# Editing a nanobody against thymidylate kinase

The target was thymidylate kinase from a Planctomycetota bacterium.

Target sequence: MAQFIVIEGIDGAGTSTQARRLAEALRDAGREVRETFEPTDGPVGLLIRSMLRKTEPPLPDPKAAKRLFARLFAADRHHHLHKPDDGVLSCLAANRDVVAARYVLSSLAYEGDDAIEQAFVLAQNAEFPTPDLTVYLDCPVSLALDRIRARGQTVELFENEAKLARVRAGYERALSGYPGVVLRLDAARAPEELTQDILSQIAR

Starting nanobody, numbered sequentially rather than by an antibody scheme: QVQLQESGGGLVQAGGSLRLSCAASGSITGMQVWTWYRQAPGKQREWVATMNSDGDTQYASSVEGRFTLSRDNAKNTVYLQMNSLKPEDTAVYYCNLPTFKGVYWGQGTQVTVSS

The predicted pose of the binder on its target:
């Protein structure tokens, strides 16, 4: 049976790296695999990216802006799931594994700062399919910052450090009692070891 | 499947108190964010109060200080203690529970506050 596998973690935790490594390892094992990510390169995902880069100005009211992002991520996810041919559900139906960097837990971690926003995000993402496996790359904030800086990205230290810490706490909250299958891995370990553990979990 | 049932509504004099209950049947796993809404005749539904799994609460400004959320995890039940009730609190009160697997609503319970 084709599997829907999602890699989650704060920025700098290695979600894209592990999604790529896992997809390559599954292909080497003879599987058909779709490697993908959210926000996507589809029309809604591109709008999200333009707002994150400030080429499309975000709404000036921070609460309204956060709500807009929550809705846009859910819309992008809906399109990603239902898109014909290479959408998540089409791939799974065609016996192709799907390895995605980020999914519903990202929305809760990034947009669910308080109880009201958590309720809103859950409602926006209700009834989306649960992955067969969620891999959570547990990354300390300091290591994530070091990795972001090593990529040559400019980072305002207080803003990005506080944001990463808030998002990391958001992941812990969202994972508590989460009904899906979760593999929690220490993001500080060698990437090859992380991939091997994911493969071992899938083989079960 | 999760089903929600509200109870505890009724008629009360201004200044009085009521305790609403929202009981969930079935298994609830993962993040639980219990929310109360109310709808007065001829008005839009408005948010009243929210409580997450950690027990963090938020209240609409119109009820803060008078209403208190609590829960009993053993009974899968959330309570809305309503004190110092005013005629403008008259409404049908709805319990709402969004989860990873669905969004659940109760049928509503009538609260009427007489002057």
């Amino acid at each position: 049976m084709a599997q829907f596998i999602v890699i989650e973690g704060i920025d700098g935790a290695g979600t894209s790296t592990q999604a790529r490594r896992l997809a390559e390892a599954l292909r080497d094992a003879g599987r058909e695999v779709r490697e993908t990510f959210e926000p996507t390169d589809g029309p809604v995902g591109l709008l999200i990216r333009s707002m994150l880069r400030k080429t499309e100005p975000p709404l000036p009211d921070p609460k309204a802006a956060k709500r807009l992002f929550a809705r846009l991520f859910a819309a992008d996810r809906h399109h990603h799931l239902h898109k014909p041919d290479d959408g998540v559900l089409s791939c799974l139906a065609a016996n192709r594994d799907v390895v995605a960097a980020r999914y519903v837990l990202s929305s809760l971690a990034y947009e669910g700062d308080d109880a009201i926003e958590q309720a809103f995000v859950l409602a926006q993402n209700a009834e989306f399919p649960t992955p067969d496996l969620t891999v959570y790359l547990d990354c300390p904030v300091s290591l994530a910052l070091d990795r972001i800086r090593a990529r040559g990205q400019t980072v305002e230290l207080f803003e990005n450090e506080a944001k990463l810490a808030r998002v990391r706490a958001g992941y812990e909250r969202a994972l508590s009692g989460y009904p899906g299958v979760v593999l929690r891995l220490d993001a500080a370990r060698a990437p090859e070891e992380l991939t091997q553990d994911i493969l071992s979990q899938i083989a079960r | 499947q999760v089903q929600l049932q509200e109870s505890g509504g009724g008629l009360v004099q201004a200044g009085g108190s009521l305790r609403l209950s929202c009981a969930a049947s079935g298994s609830i796993t993962g993040m639980q964010v219990w929310t109360w809404y109310r709808q007065a005749p001829g008005k839009q539904r408005e948010w009243v109060a929210t409580m997450n799994s950690d027990g963090d609460t938020q209240y609409a400004s119109s009820v803060e200080g008078r209403f208190t959320l609590s829960r009993d995890n053993a009974k899968n039940t959330v309570y809305l203690q309503m004190n110092s009730l005013k005629p403008e609190d008259t409404a049908v009160y709805y319990c709402n529970l969004p989860t990873f697997k669905g969004v659940y609503w109760g049928q509503g319970t009538q609260v009427t506050v007489s002057s």

None of these binders was made or assayed, so every structure and binding effect here is a computed prediction.

## CDR1 and the neighboring loops

Trial 1 made two CDR1 edits, T29W and M31Y. T29 had only grazed target G177 and P179, while M31 lay against target Q118, L122, R173 and A174. Modelled in complex with the target, the variant was seemingly a stronger binder, and it became the template for further edits. W29 still made only glancing contact, but Y31 met target L108, Q118 and R173 and hydrogen-bonded to Q118. Tyrosine's ring and hydroxyl plausibly suited this mixed surface, though the trial could not separate the edits.

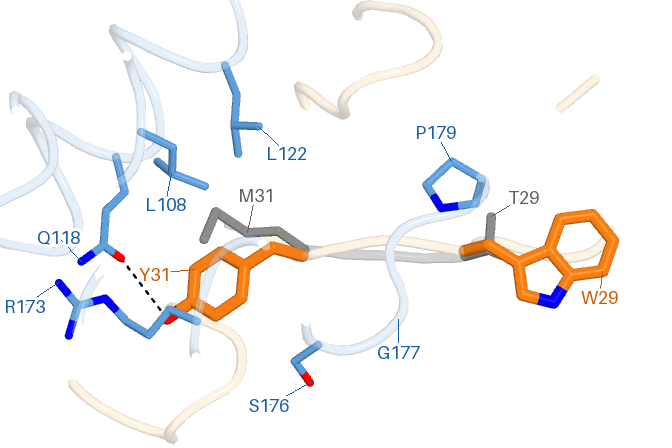
T29W and M31Y near target L108, Q118, R173 and P179, with old side chains in gray, new ones in orange and target residues in blue. Dashes in these pictures mark polar contacts in a single prediction; the description keeps to bonds found in a majority of the models.

Trial 2 paired Y31I with F100W in CDR3. Y31 had supplied the hydrogen bond to target Q118, and F100 sat in a hydrophobic patch formed by target V104, L105, L108, L122, Y178 and P179. The pair made for a far worse predicted binder, with no reliable placement on the target. Isoleucine lacks the ring and hydroxyl, and tryptophan may have overfilled the patch, but neither could be blamed alone.

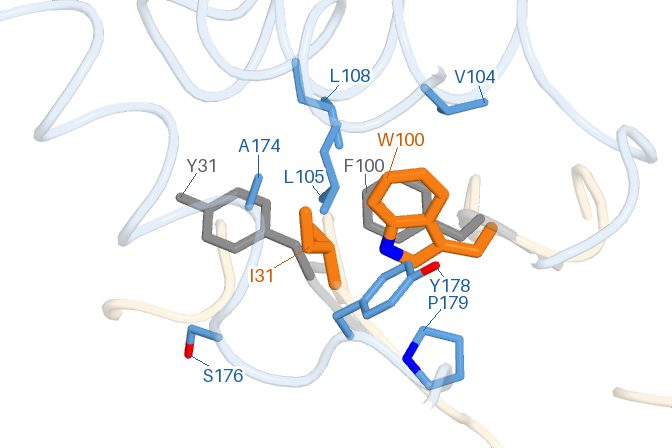
Y31I and F100W near target V104, L105, L108, Y178 and P179.

Trial 3 tried D54W in CDR2, where the aspartate had just brushed target R173. With this edit in place, the binder was predicted to outbind the template and replaced it. W54 rested against R173, and Y31 gained target L122 and A174, although binder G30 lost its backbone hydrogen bond to target G177. A broad indole ring can lie along an arginine side chain, which probably offered more than the short aspartate had.

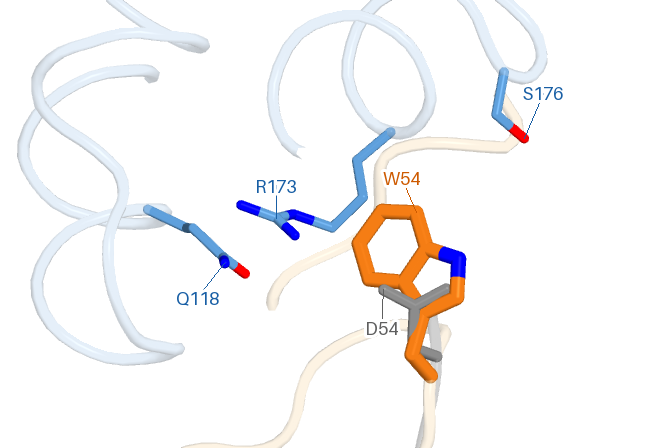
D54W beside target Q118, R173 and S176.

Trial 4 introduced V33I in CDR1. The valine had touched A115, Q118 and A119 on a target helix. Carrying I33, the binder formed a stronger computed interaction than the template, and the edit was kept. I33 itself touched only Q118 and A119, but its neighbors shifted. W29 reached target T130, while Y31 left target Q118, L122 and R173 to meet Y178 and hydrogen-bond to the A174 backbone. The extra carbon may have helped by reseating the whole loop.

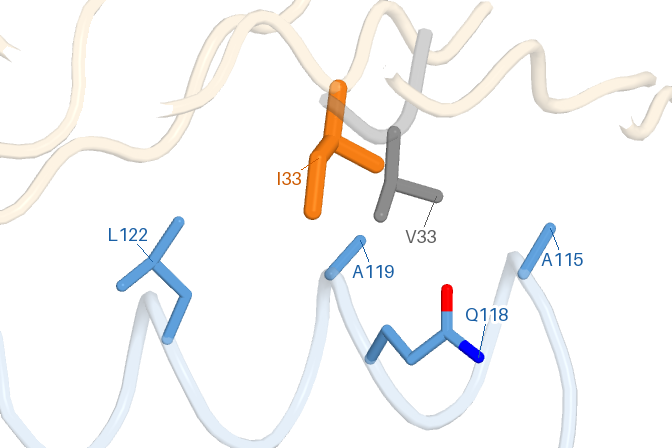
V33I against target A115, Q118, A119 and L122.

## CDR3 and the CDR1 contact surface

Trial 5 tested G102K in CDR3, where the glycine had skimmed target A126 and E127. Applied to the template, the edit disfavored predicted binding and was dropped. K102 lay against E127, and binder K101 gained a backbone hydrogen bond to that same glutamate. The added contacts did not explain the loss. Possibly the loop needed a backbone shape that glycine adopts more easily than other residues.

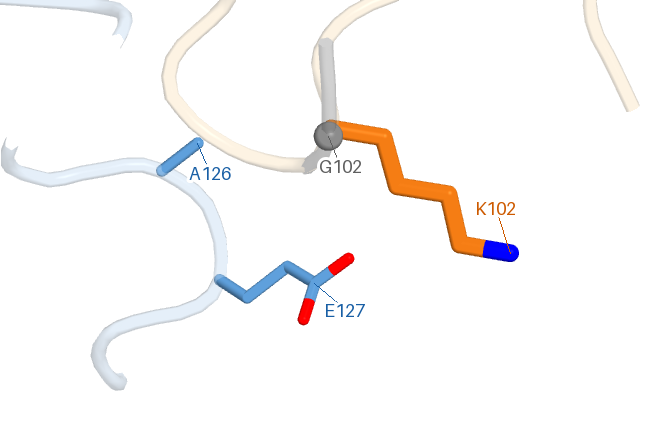
G102K beside target A126 and E127.

Trial 6 combined Y31E with the reversion I33V. Y31 had nestled against target A174, G177 and Y178, bonding to the A174 backbone, and I33 had touched target Q118 and A119. In the modelled complex, this variant was seemingly a much weaker binder. E31 found no lasting contact, V33 met target A119 and L122, and binder W29 and W54 both lost contacts. A carboxylate is probably a poor partner for backbone carbonyls and nonpolar groups, but the return to valine, already less favored, could also have contributed.

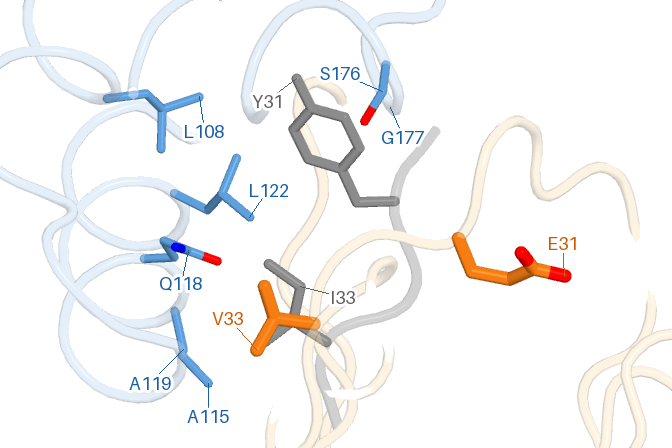
Y31E and I33V near target L108, Q118, A119, L122 and G177.

Trial 7 made P98Y in CDR3. The proline had sat against target A119, L122 and A123. The edit made for a far worse binder in the prediction. Y98 touched the same residues, but in CDR1, W29 lost target T130, and Y31 traded target Y178 and its A174 bond for other contacts. Proline's compact, rigid ring likely fitted close to the helix, where tyrosine's bulk disturbed the neighboring loop.

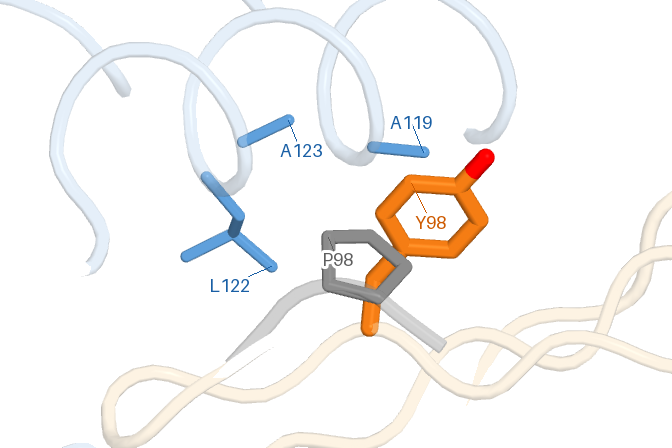
P98Y against target A119, L122 and A123.

Trial 8 paired Y31L with I33V, again replacing the tyrosine that bonded to target A174 and the isoleucine that touched target Q118 and A119. With both in place, the binder was predicted to fall far short of the template. L31 lay against target Q118 and L122, V33 regained target A115, and binder W29 and W54 lost contacts as in trial 6. Hydrophobicity alone may not have been enough at position 31, though the valine again confounded the comparison.

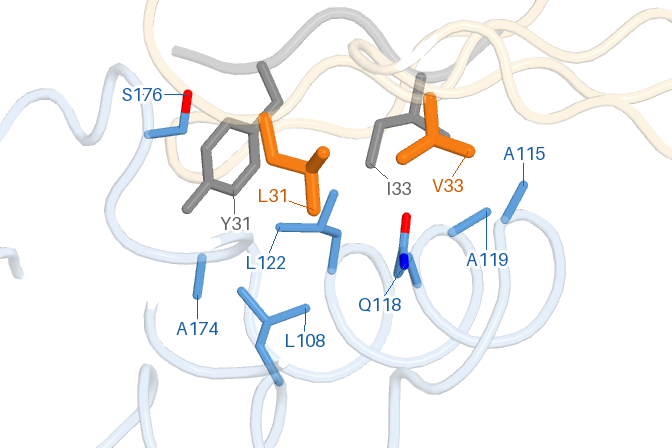
Y31L and I33V near target A115, Q118, A119, L122 and A174.

## The edges of the interface

Trial 9 tried W54R. In the template, W54 lay against target Q118 and R173 and hydrogen-bonded to the backbone of R173 and S176. Carrying the arginine, the binder formed a weaker modelled interaction than the template. R54 kept only the side-on contact with R173, and binder F100 lost target L108. The flexible side chain probably could not reproduce the indole's fit, and it also put like charges close together.

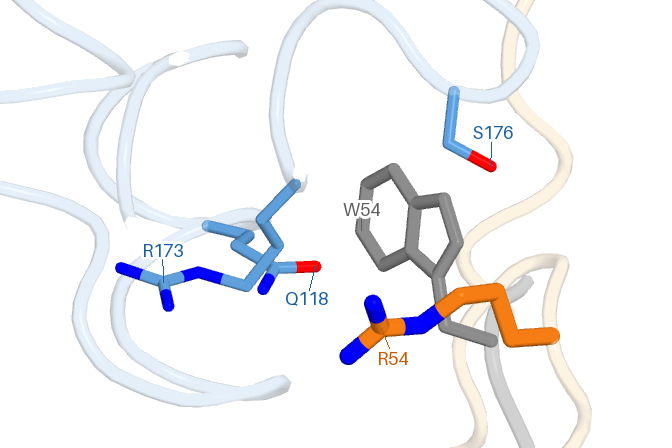
W54R beside target Q118, R173 and S176.

Trial 10 tested G102S, a smaller substitution for the glycine that skimmed target A126 and E127. Applied to the template, it disfavored computed binding. S102 hydrogen-bonded to E127, and binder K101 again gained a backbone bond there. Since a small neutral residue and a long charged one both lost despite added contacts, glycine's backbone freedom was the likelier explanation.

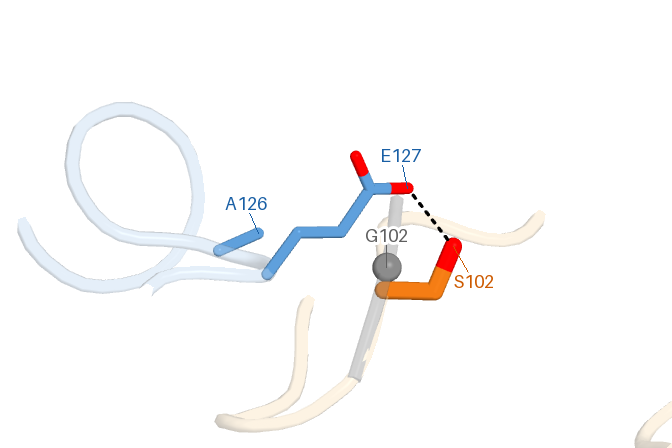
G102S beside target A126 and E127.

Trial 11 combined W29Q with N52V in CDR2. W29 had rested on target T130 and P179, while N52 touched target A115 and hydrogen-bonded to Q118. The variant was seemingly a far weaker binder when modelled, and its position on the target was uncertain. Glutamine gives up the aromatic surface, and a valine side chain cannot hydrogen-bond, so either loss or both may have mattered.

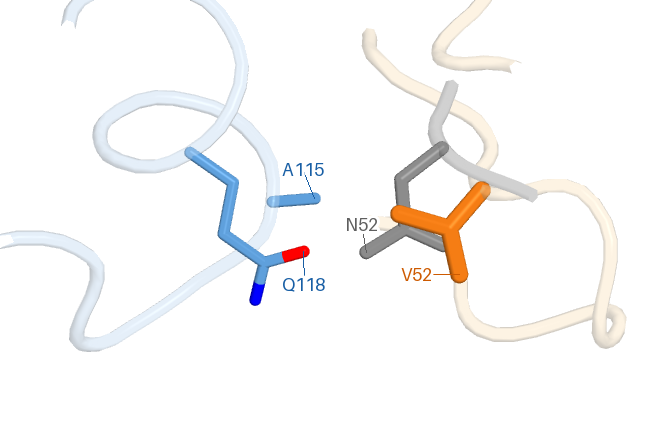
N52V beside target A115 and Q118.

## The central helix and the patches around it

Trial 12 made N52Q and F100M. N52 had held its hydrogen bond to target Q118. F100 lay among target L108, L122, Y178 and P179, with a backbone bond to E127. Together the edits made for a much worse predicted binder, and no trustworthy complex emerged. The longer amide may have overshot Q118, and flexible methionine may have filled the patch less well than a ring, but their effects could not be told apart.

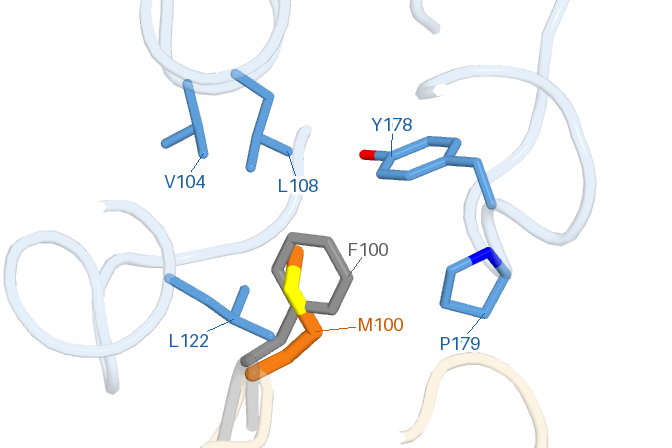
F100M, with the variant laid onto the earlier design's pose, among target V104, L108, L122, Y178 and P179.

Trial 13 tried W29S, removing the ring that rested on target T130 and P179. With serine in place, the binder was predicted to underperform the template. S29 still touched P179 and hydrogen-bonded to the target G177 backbone, but Y31 lost target Y178 and its A174 bond, and W54 lost target Q118. This single edit suggested that tryptophan contributed in its own right, perhaps by holding CDR1 in position.

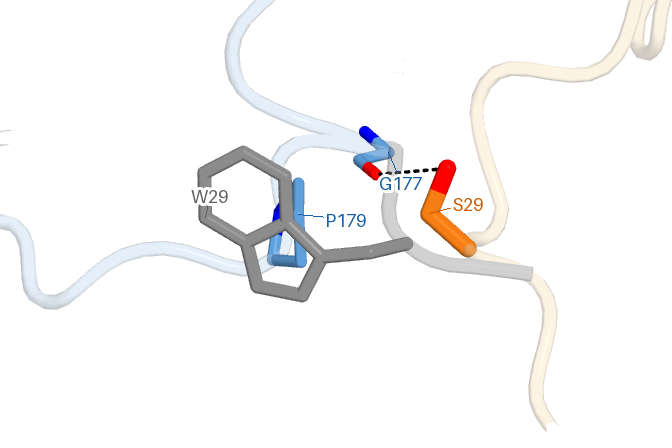
W29S near target G177 and P179, with the old binder laid onto the new pose.

Trial 14 tested W54E, replacing the indole that contacted target Q118, R173 and S176. Carrying the glutamate, the binder formed a far weaker computed interaction than the template. E54 touched only R173, and Y31 pulled away from target A174 and G177. An acid beside an arginine looks attractive, yet aspartate, glutamate and arginine had all trailed tryptophan here. The site apparently valued a broad ring over either charge.

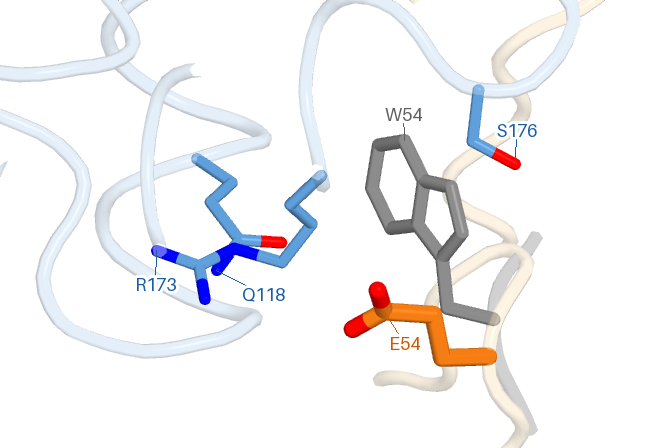
W54E beside target Q118, R173 and S176.

Trial 15 introduced I33Y where the isoleucine had touched target Q118 and A119. Applied to the template, the edit strongly disfavored predicted binding. Y33 kept those contacts and added target L122. However, W54 lost target Q118 and its bonds to the R173 and S176 backbone, though it found another bond to S176. With isoleucine ahead of both valine and tyrosine, the space probably had a narrow size preference, and the ring may have displaced CDR2.

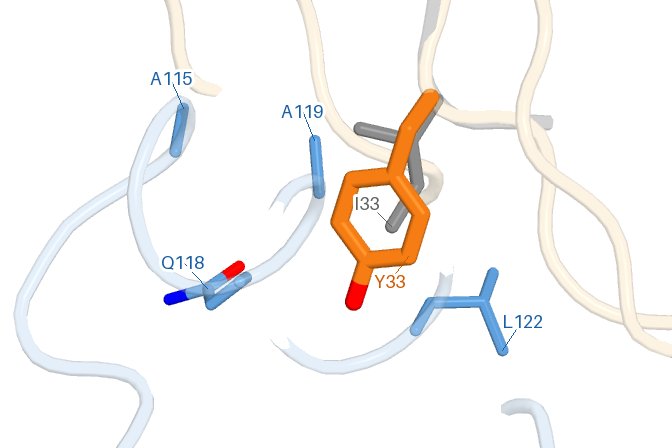
I33Y against target A115, Q118, A119 and L122.

Trial 16 made K101H in CDR3. The lysine had only lightly touched target E127 and T130. Modelled with the target, the variant was seemingly a much weaker binder. H101 grazed target A126 and T130, and Y31 gained target L122, changes too small to explain the drop. One possibility was that lysine's positive charge had been attracted to E127 without close contact.

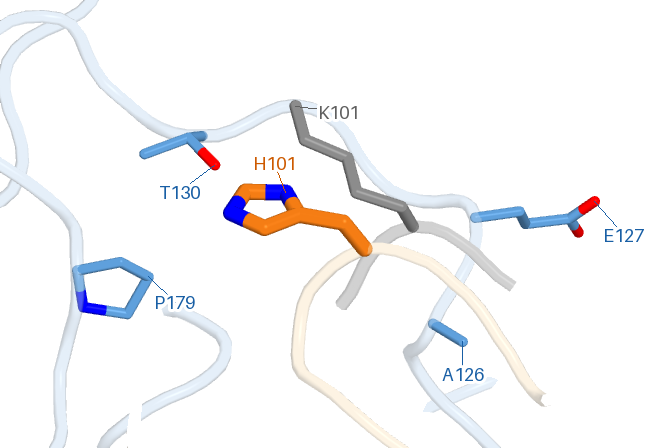
K101H near target A126, E127, T130 and P179.

Trial 17 paired T50I in CDR2 with V103Y in CDR3. T50 had lain against target A115 and I116, and V103 against target A123. The pair made for a far worse predicted binder, whose place on the target could not be established. Both edits added bulk against the same helix, so crowding was plausible, but neither was tried alone.

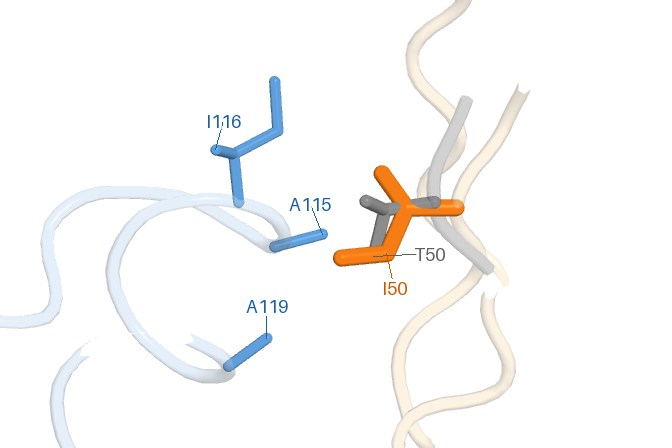
T50I beside target A115, I116 and A119.

## The interface as a whole

The best design was the template from trial 4, carrying T29W, M31Y, V33I and D54W. It was predicted to bind far better than the starting nanobody, and its interface was modelled with confidence.

Final sequence: QVQLQESGGGLVQAGGSLRLSCAASGSIWGYQIWTWYRQAPGKQREWVATMNSWGDTQYASSVEGRFTLSRDNAKNTVYLQMNSLKPEDTAVYYCNLPTFKGVYWGQGTQVTVSS

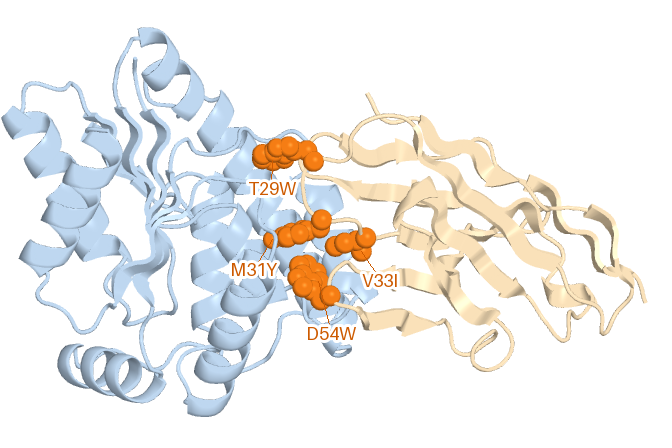
The whole final complex, with the target in pale blue, the binder in pale orange and side chains that differ from the start as orange spheres.

The predictions favored compact binder side chains along the target helix from A115 to A123. Isoleucine suited position 33 and proline suited 98, while T50, N52 and V103 stayed, having been changed only in paired edits. Binder W47 and Q58 also contacted the start of this helix, with Q58 hydrogen-bonding to target D114, but neither was varied.

Around the helix, the predictions favored aromatic binder residues: W29 on target T130 and P179, Y31 along A174, G177 and Y178, and W54 against Q118 and R173. Binder F100 filled the hydrophobic patch of target L108, L122, Y178 and P179. The evidence for W29 and W54 was the most direct, because positions 31 and 100 were never edited alone. Near target E127, the models preferred the binder's original K101 and G102.

The changes to avoid, by these predictions, were bulky rings at binder positions 33 and 98, a charged residue in place of W54, a small one in place of W29, histidine at 101 and a side chain at 102. A new contact was rarely enough when the same edit unsettled its neighbors.